Reworking a nanobody against a SnoaL-like domain, one variant at a time

Target, a SnoaL-like domain-containing protein: MSLYAKIKAAEDSRDVDAYLACLHDDFVFVRHQSGTEVTKAEWAPTVTAMMESSALEISKQRCLYENDDIMIEHQFMKFADGTSEAVLVVNHIKDGKIIRVETGATPIK
Starting nanobody: QVQLVESGGGLVQAGGSLRLSCAASGIKFSLNVPAWYRQDPGKQRALVARILHDGKTKYDDSVKGRFTISRDNAKNTVHLQMNSLKPEDTAVYYCNALDLREMYLYWGQGTQVTVSS

Structure prediction before any mutation:
């Protein structure tokens, strides 16, 4: 099972432990507006709250490319206020786990 | 600039009640995910109660039936009604909110709750 398939299965089932198991111990999430790095320890409670919430809707998620070093996905996110974004997600891979995430998001009018 | 401002903490006798309040600016509780956490000395912050976007609530088992989380979207406040307080409820209580768009947790400064026997 590809890393993309494992992550998608965890997200679809809202299985936080399965999702976190896909992350490298040195994982960071890069916030797209500030460039600030969020550690795995800080990201874990954030993703837990996101998976418990019905306010964020992800649709048309697809893997654009994957090899041993990188996995790229595109998706749409719909927020509780009814607005949406097209989101490009770049996952850097080390030792079969995601070590760094960078995103680009474009608002949809 | 997100700010979360907690109030309502203090000293109370066992069996008593307190009502914690959290007022937010720069983030809307109706569009995001507010919660109350507690922190014991030397421990990590632990979830006490969360109110989800659809209004459903989640509680730590130790407070079920005694604590009630509620949200006032018009005033942009979240509350924790704490009844039948016990000495083991003594902790610093934090309001937090998950900003779903920024994928970031904002925290208040915390308010001390002390329950004497």
């Amino acid at each position: 099972m590809s890393l993309y398939a494992k992550i998608k299965a965890a997200e679809d089932s809202r299985d936080v432990d399965a999702y976190l198991a896909c992350l490298h111990d040195d994982f960071v999430f890069v916030r797209h507006q500030s460039g600030t790095e969020v550690t795995k320890a800080e990201w874990a409670p954030t993703v837990t709250a996101m998976m418990e919430s019905s306010a964020l809707e992800i649709s048309k998620q697809r893997c654009l490319y994957e090899n041993d070093d990188i996995m790229i996905e595109h998706q749409f996110m719909k927020f509780a206020d009814g607005t949406s974004e097209a989101v490009l997600v770049v996952n850097h891979i080390k030792d079969g786990k995601i070590i760094r995430v960078e995103t680009g998001a474009t608002p949809i009018k | 600039q997100v700010q979360l401002v907690e109030s309502g903490g203090g000293l109370v006798q066992a069996g008593g009640s307190l009502r914690l309040s959290c007022a937010a600016s720069g983030i809307k509780f109706s569009l995001n995910v507010p919660a109350w956490y507690r922190q014991d000395p030397g421990k990590q912050r632990a979830l006490v109660a969360r109110i989800l976007h659809d209004g459903k609530t989640k509680y730590d088992d130790s407070v079920k039936g005694r604590f009630t989380i509620s949200r006032d979207n018009a005033k942009n406040t979240v509350h924790l009604q704490m009844n039948s307080l016990k000495p083991e409820d003594t902790a610093v209580y934090y309001c937090n909110a998950l900003d779903l768009r920024e994928m970031y947790l904002y925290w208040g400064q915390g308010t001390q709750v002390t329950v004497s026997s």

The nanobody's three binding loops (CDRs) meet a patch of the target with two characters. One part is greasy, with Trp43, Pro45, Met50, Met77 and Phe79. The other is charged, with Arg31, Glu52, Asp81 and Glu85. In the starting model, CDR3 supplies most of the contacts: nanobody Arg101 forms salt bridges with target Asp81 and Glu85, while Leu98, Met103 and Leu105 cover greasy residues. CDR2 adds Arg50 and Lys58, both paired with target Glu52.

All structures here are modelled, and each variant's effect comes from comparing predicted interface scores, not from a laboratory measurement. Each variant is built on the baseline, the best design so far.

1. Nanobody Leu52, in CDR2, rests on target Glu52. What does a larger, aromatic side chain do there, in the variant Leu52Phe?
Prediction: it ranks about level with the baseline, which stays unchanged. Phe52 still covers target Glu52 and also reaches Ser53. The added contact is real in the model, but it doesn't shift the ranking.

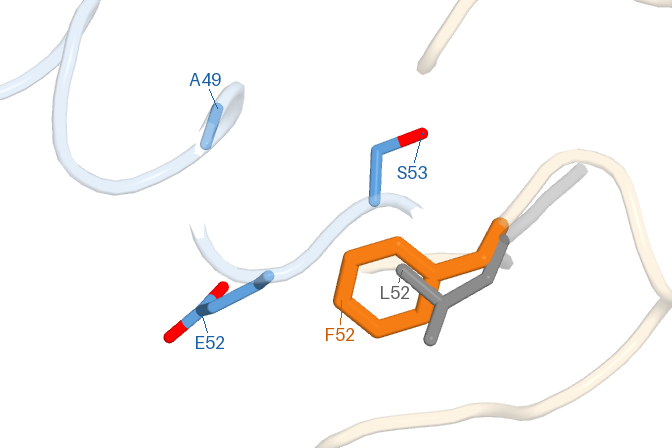
Leu52Phe, with the old side chain in gray, the new one in orange and target residues Ala49, Glu52 and Ser53 in blue. Each close-up shows one of several predicted models, with close polar atoms joined by dashes; a bond that most other predictions lack is treated as absent in the text.

2. This variant combines Val33Ile in CDR1 with Tyr104Phe and Leu105Met in CDR3. Val33 only grazes target Ser53, Tyr104 lies against Arg31, and Leu105 covers Pro45 and Thr46. Can three modest changes in shape and polarity add up to something?
Prediction: the variant ranks better and becomes the baseline. Phe104 keeps Arg31 and adds Val38, Met105 holds the same two residues as before, and Ile33 makes only light contact. Losing a hydroxyl may suit the greasy Val38, but the three replacements can't be credited separately.

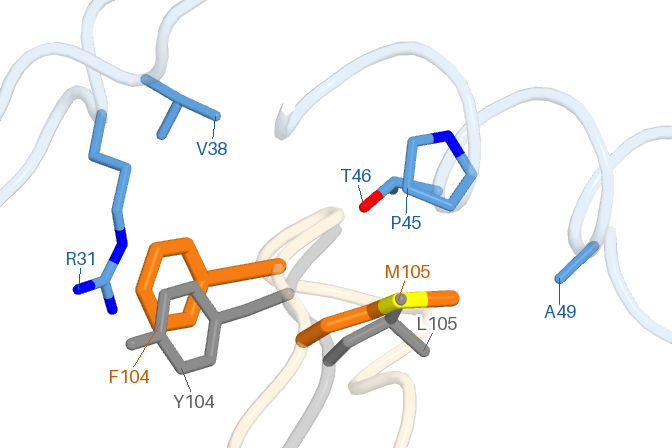
Tyr104Phe and Leu105Met near target residues Arg31, Val38, Pro45, Thr46 and Ala49.

3. Next come Arg50Lys in CDR2 and Leu98Tyr and Phe104Leu in CDR3. Arg50 touches target Ala49 and pairs with Glu52, Leu98 sits among Thr46, Ala49 and Met50, and Phe104 covers Arg31 and Val38. Does the site accept a different positive charge, a bulkier ring and a smaller greasy group together?
Prediction: the variant ranks far worse, so the baseline stays. The model settles on no reliable placement for the nanobody, so the new contacts can't be read, and nothing shows which replacement does the damage.

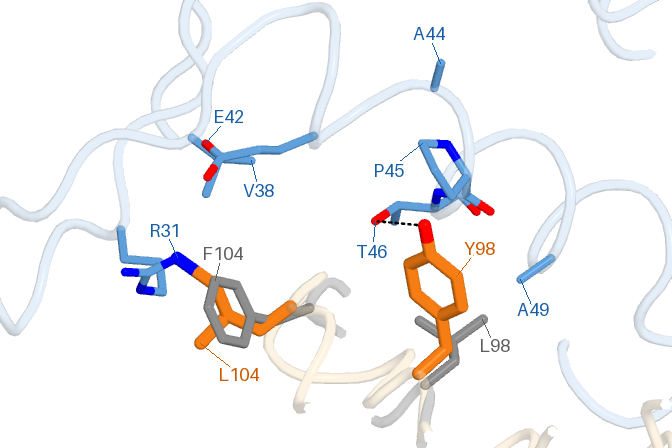
Leu98Tyr and Phe104Leu, drawn with target residues Arg31, Val38, Glu42, Ala44, Pro45, Thr46 and Ala49.

4. Leu31, in CDR1, lies against target Ala80 and Asp81. Is its full length needed, or does the shorter Leu31Val serve as well?
Prediction: the two rank about the same, and the baseline is kept. Val31 touches the same two target residues, which probably explains why trimming the side chain costs so little.

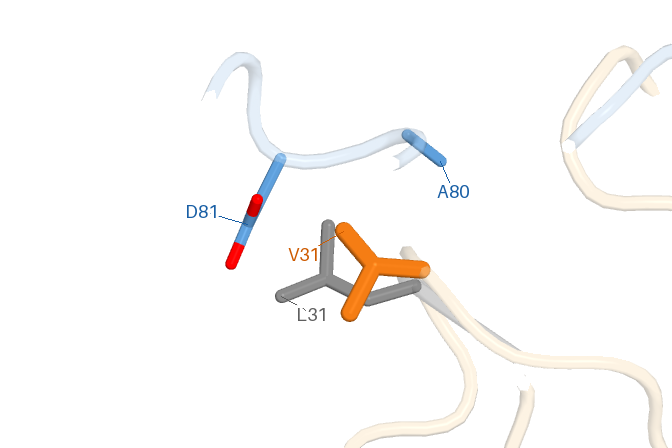
Leu31Val beside target residues Ala80 and Asp81.

5. Two CDR3 residues shrink here, through Glu102Asp and Met105Ser. Glu102 forms a salt bridge with target Arg31, and Met105 covers Pro45 and Thr46. Is the right charge enough at 102, and does 105 need its bulk?
Prediction: this pair ranks far worse and is dropped. Asp102 only grazes Arg31, and Ser105 only grazes Thr46. Nearby, Met103 loses Met77 and Phe104 loses Val38, though Ile33 gains Ala49 and Leu100 gains Met50. Asp has the same charge on a shorter side chain, which may be why the salt bridge goes, but the two replacements share the blame.

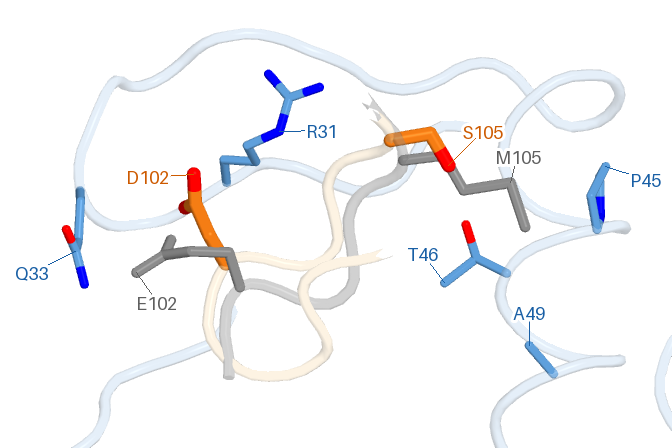
Glu102Asp and Met105Ser near target residues Arg31, Gln33, Pro45, Thr46 and Ala49.

6. His53, in CDR2, touches target Ala55 and Ala80. How much is lost when the ring is cut back in His53Ala?
Prediction: hardly anything, as the variant ranks about equal and the baseline stands. Ala53 keeps Ala55 and gives up Ala80. The ring's extra contact seems to carry little weight in the model.

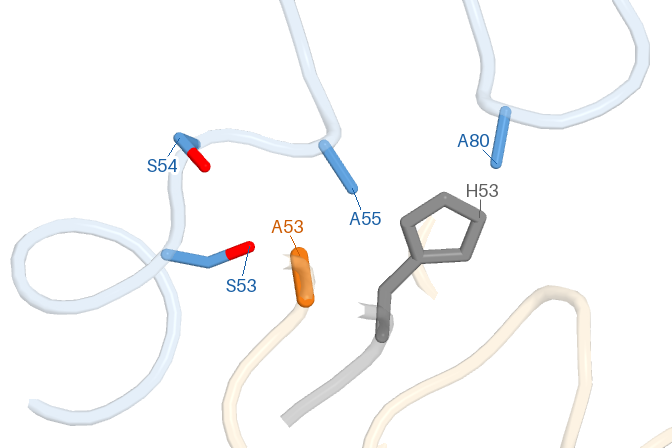
His53Ala near target residues Ser53, Ser54, Ala55 and Ala80.

7. Tyr106, near the end of CDR3, hydrogen-bonds to target Arg31. What happens when a rigid residue without that hydroxyl takes its place, in Tyr106Pro?
Prediction: the variant ranks far worse, and the baseline holds. Pro106 makes no lasting contact with the target. The effects spread: Glu102 loses its salt bridge with Arg31, Leu31 loses Asp81 and Met103 loses Met77, while Leu100 gains Met50. Proline's side chain can't hydrogen-bond, and its rigidity may also disturb the loop.

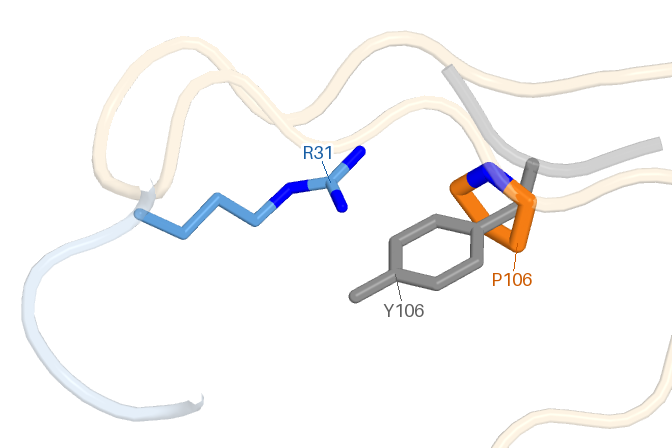
Tyr106Pro beside target residue Arg31.

8. Leu100Asn and Tyr106Gln put two polar amides into CDR3. Leu100 has only light contact with target Met50, Ala55 and Phe79, while Tyr106 hydrogen-bonds to Arg31. Can new polar contacts make up for the ones removed?
Prediction: apparently not, since the pair ranks far worse and is set aside. Asn100 does well on paper, touching Met50 and Phe79 and hydrogen-bonding to the backbone of Ala55. Gln106, however, finds no stable partner, and the Glu102 salt bridge with Arg31 disappears too. The loss around Arg31 may outweigh the gain at 100, though the pair doesn't separate the two effects.

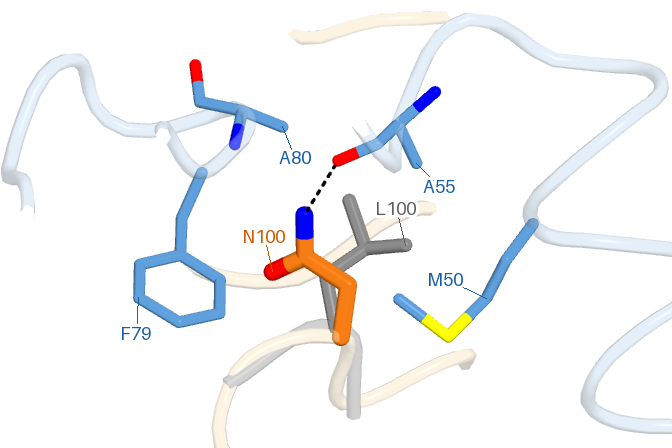
Leu100Asn near target residues Met50, Ala55, Phe79 and Ala80.

9. Arg50Val removes a positive charge from CDR2, and Phe104Tyr restores a hydroxyl in CDR3. Arg50 touches target Ala49 and pairs with Glu52, while Phe104 covers Arg31 and Val38. Does the site miss either feature?
Prediction: the variant ranks far worse, so the baseline remains. Val50 has no steady contact, and Tyr104 keeps Arg31 but not Val38. The whole nanobody also shifts on the target, trading some greasy contacts for others. Valine can't pair with Glu52, a likely part of the cost, but Tyr104 may contribute as well.

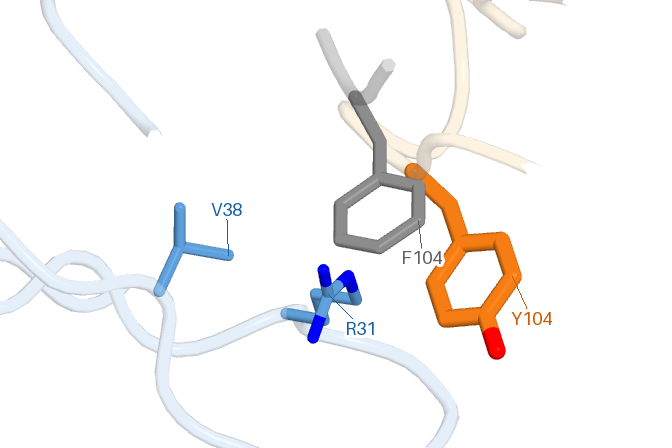
Phe104Tyr beside target residues Arg31 and Val38.

10. Three CDR3 residues change in Arg101Leu, Glu102Tyr and Met105Tyr. Arg101 lies on target Phe79, forms salt bridges with Asp81 and Glu85 and hydrogen-bonds to Thr83. Glu102 pairs with Arg31, and Met105 covers Pro45 and Thr46. Can greasy and aromatic groups replace this charged network?
Prediction: the variant ranks far worse and isn't carried forward. Again the model finds no reliable pose, so there are no new contacts to interpret. Leucine and tyrosine can't form the salt bridges that Arg101 and Glu102 make, a plausible cause, though Met105Tyr is also involved.

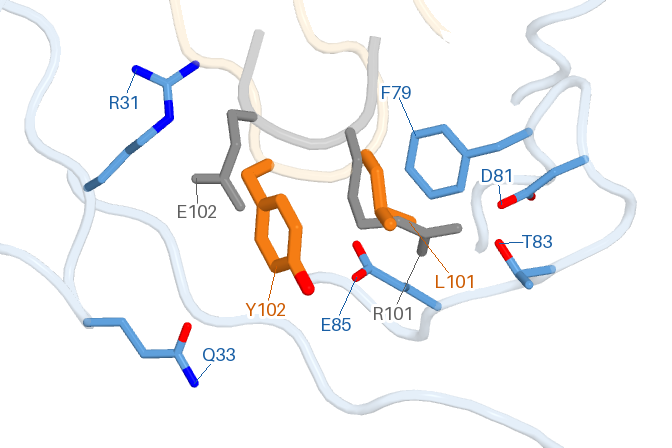
Arg101Leu and Glu102Tyr near target residues Arg31, Gln33, Phe79, Asp81, Thr83 and Glu85.

11. Leu52Phe returns, now on a baseline that carries Ile33, Phe104 and Met105. Here Leu52 makes only light contact with target Glu52. Does the new background change the answer?
Prediction: this time the variant ranks better and becomes the baseline. Phe52 covers Glu52 and Ser53, although Arg50 loses its salt bridge with Glu52. The broader ring probably fills space that leucine leaves open, and that seems to outweigh the lost pairing.

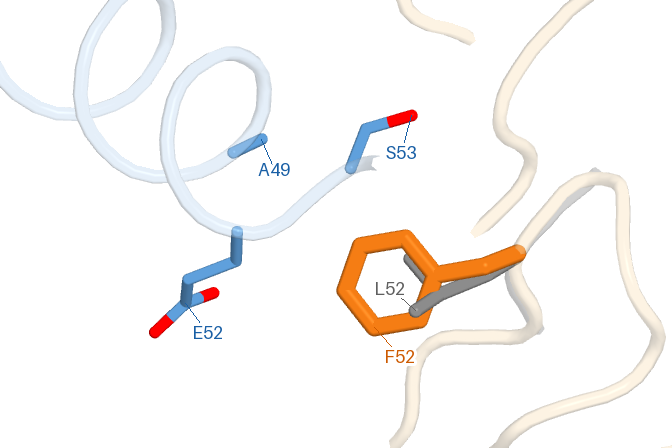
Leu52Phe on the updated baseline, with target residues Ala49, Glu52 and Ser53.

12. Pro34Gly in CDR1 is joined by Lys56Arg in CDR2. Neither original residue has a steady contact with the target. Can changes at two such quiet positions matter?
Prediction: they can, as the variant ranks better and is carried forward. Arg56 now hydrogen-bonds to the backbone of target Glu52, while Gly34 still touches nothing. Ile33 gains Ala49 and Leu98 loses it. The new hydrogen bond is the visible gain, but Pro34Gly could also be helping.

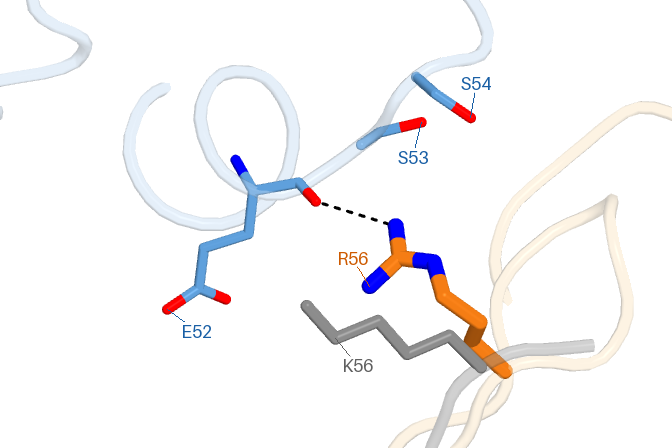
Lys56Arg near target residues Glu52, Ser53 and Ser54.

13. Leu100, in CDR3, now rests on target Leu56. How does a negative charge fare there, in Leu100Asp?
Prediction: the variant ranks worse, and the baseline is kept. Asp100 sits against Met50 instead, and Phe104 loses Val38. A charged group next to greasy residues, with no positive partner in contact, is a likely reason.

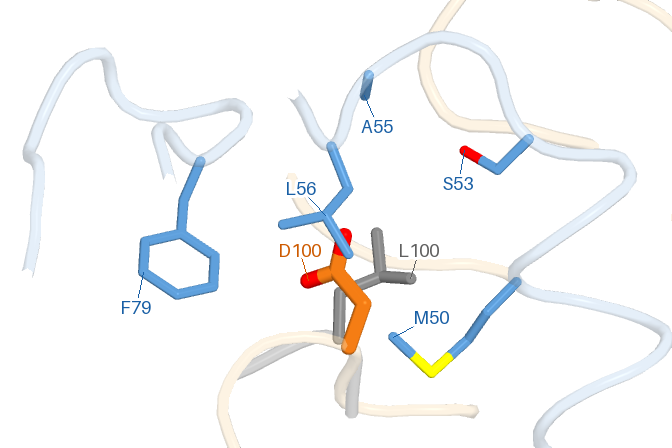
Leu100Asp among target residues Met50, Ser53, Ala55, Leu56 and Phe79.

14. Lys58, in CDR2, lies along target Glu52 and forms a salt bridge with it. Could an aromatic ring do the same job, in Lys58Tyr?
Prediction: the variant ranks far worse, and the baseline stays. Tyr58 has no steady contact with the target. Tyrosine lacks the positive charge that pairs with Glu52, and with only one replacement made, the loss belongs to this position.

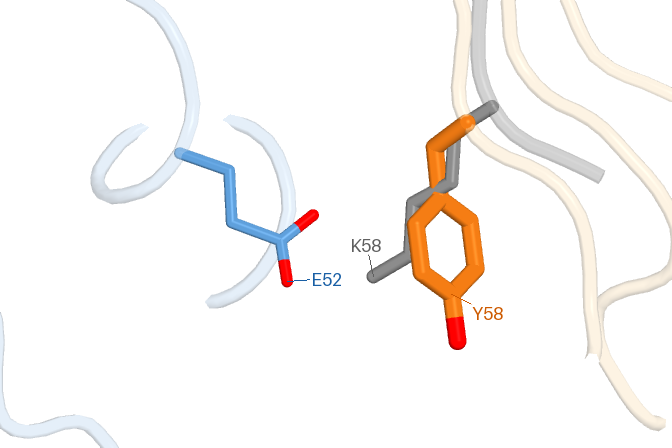
Lys58Tyr beside target residue Glu52.

15. Position 100 is tested again, this time with a smaller greasy residue, Leu100Val. Leu100 still touches target Leu56. Does less bulk mean less contact?
Prediction: the variant ranks better and becomes the baseline. Val100 gives up Leu56 but reaches Met50, Ala55 and Phe79, and His53 gains Ser54. The more compact side chain probably fits this greasy pocket more closely.

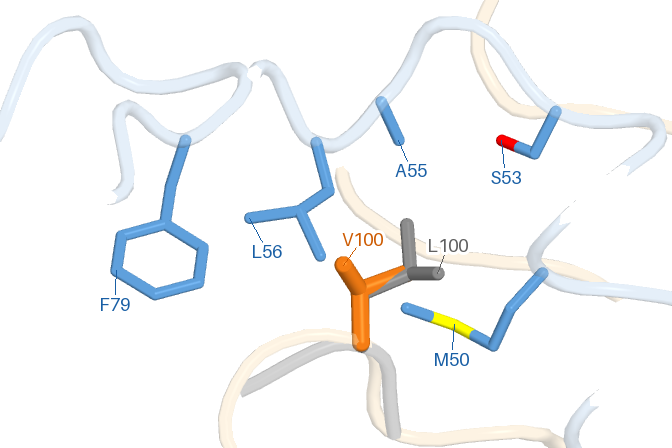
Leu100Val among target residues Met50, Ser53, Ala55, Leu56 and Phe79.

16. Phe52Leu, Arg101Asn and Phe104Tyr change CDR2 and CDR3 together. Phe52 covers target Glu52 and Ser53, Arg101 contacts Phe79, Asp81, Thr83 and Glu85, and Phe104 covers Arg31 and Val38. Can the interface absorb all three?
Prediction: the variant ranks worse, so the baseline is unchanged. Leu52 keeps only Ser53, Tyr104 keeps only Arg31, and Asn101 holds Phe79 and a hydrogen bond to Asp81. Arg50 regains its salt bridge with Glu52, but Tyr106 loses its hydrogen bond to Arg31. Asparagine has no charge to offer Asp81 and Glu85, a probable part of the loss.

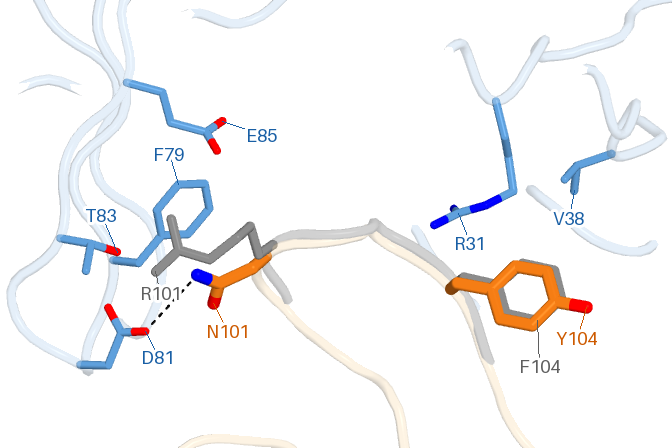
Arg101Asn and Phe104Tyr near target residues Arg31, Val38, Phe79, Asp81, Thr83 and Glu85.

The best design is therefore the Leu100Val variant, which the model ranks far better than the start. It carries Val33Ile, Pro34Gly, Leu52Phe, Lys56Arg, Leu100Val, Tyr104Phe and Leu105Met.

Final nanobody: QVQLVESGGGLVQAGGSLRLSCAASGIKFSLNIGAWYRQDPGKQRALVARIFHDGRTKYDDSVKGRFTISRDNAKNTVHLQMNSLKPEDTAVYYCNALDVREMFMYWGQGTQVTVSS

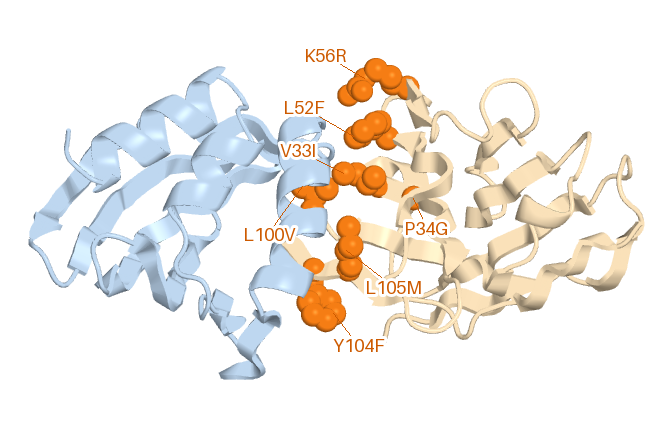
The final complex, with the target in pale blue, the nanobody in pale orange and the side chains that differ from the start as orange spheres.

What does this target want from a binder? The predictions favor matching its charges first. Lys58 is the clearest case, opposite target Glu52, since Tyr58 alone is costly. Tyr106, which bonds to Arg31, is similar: proline alone does great harm. Arg101 facing Asp81 and Glu85, and Glu102 facing Arg31, also look important, but they were only changed alongside other residues. The same caution covers Arg50, whose salt bridge is absent from the final model.

Between the charges, the predictions favor greasy side chains of the right size. At 100, valine ranks above leucine, and leucine above aspartate. Phenylalanine at 52 helps in the later background, though not in the first. Phe104 and Met105 appear in every improved design, but their separate worth is unproven, as is that of Arg56. Positions 31 and 53 look forgiving, at least toward valine and alanine.

What the predictions advise against is removing a charge that has a partner, placing a negative charge at 100, or replacing Tyr106 with a residue that can't keep its bond to Arg31.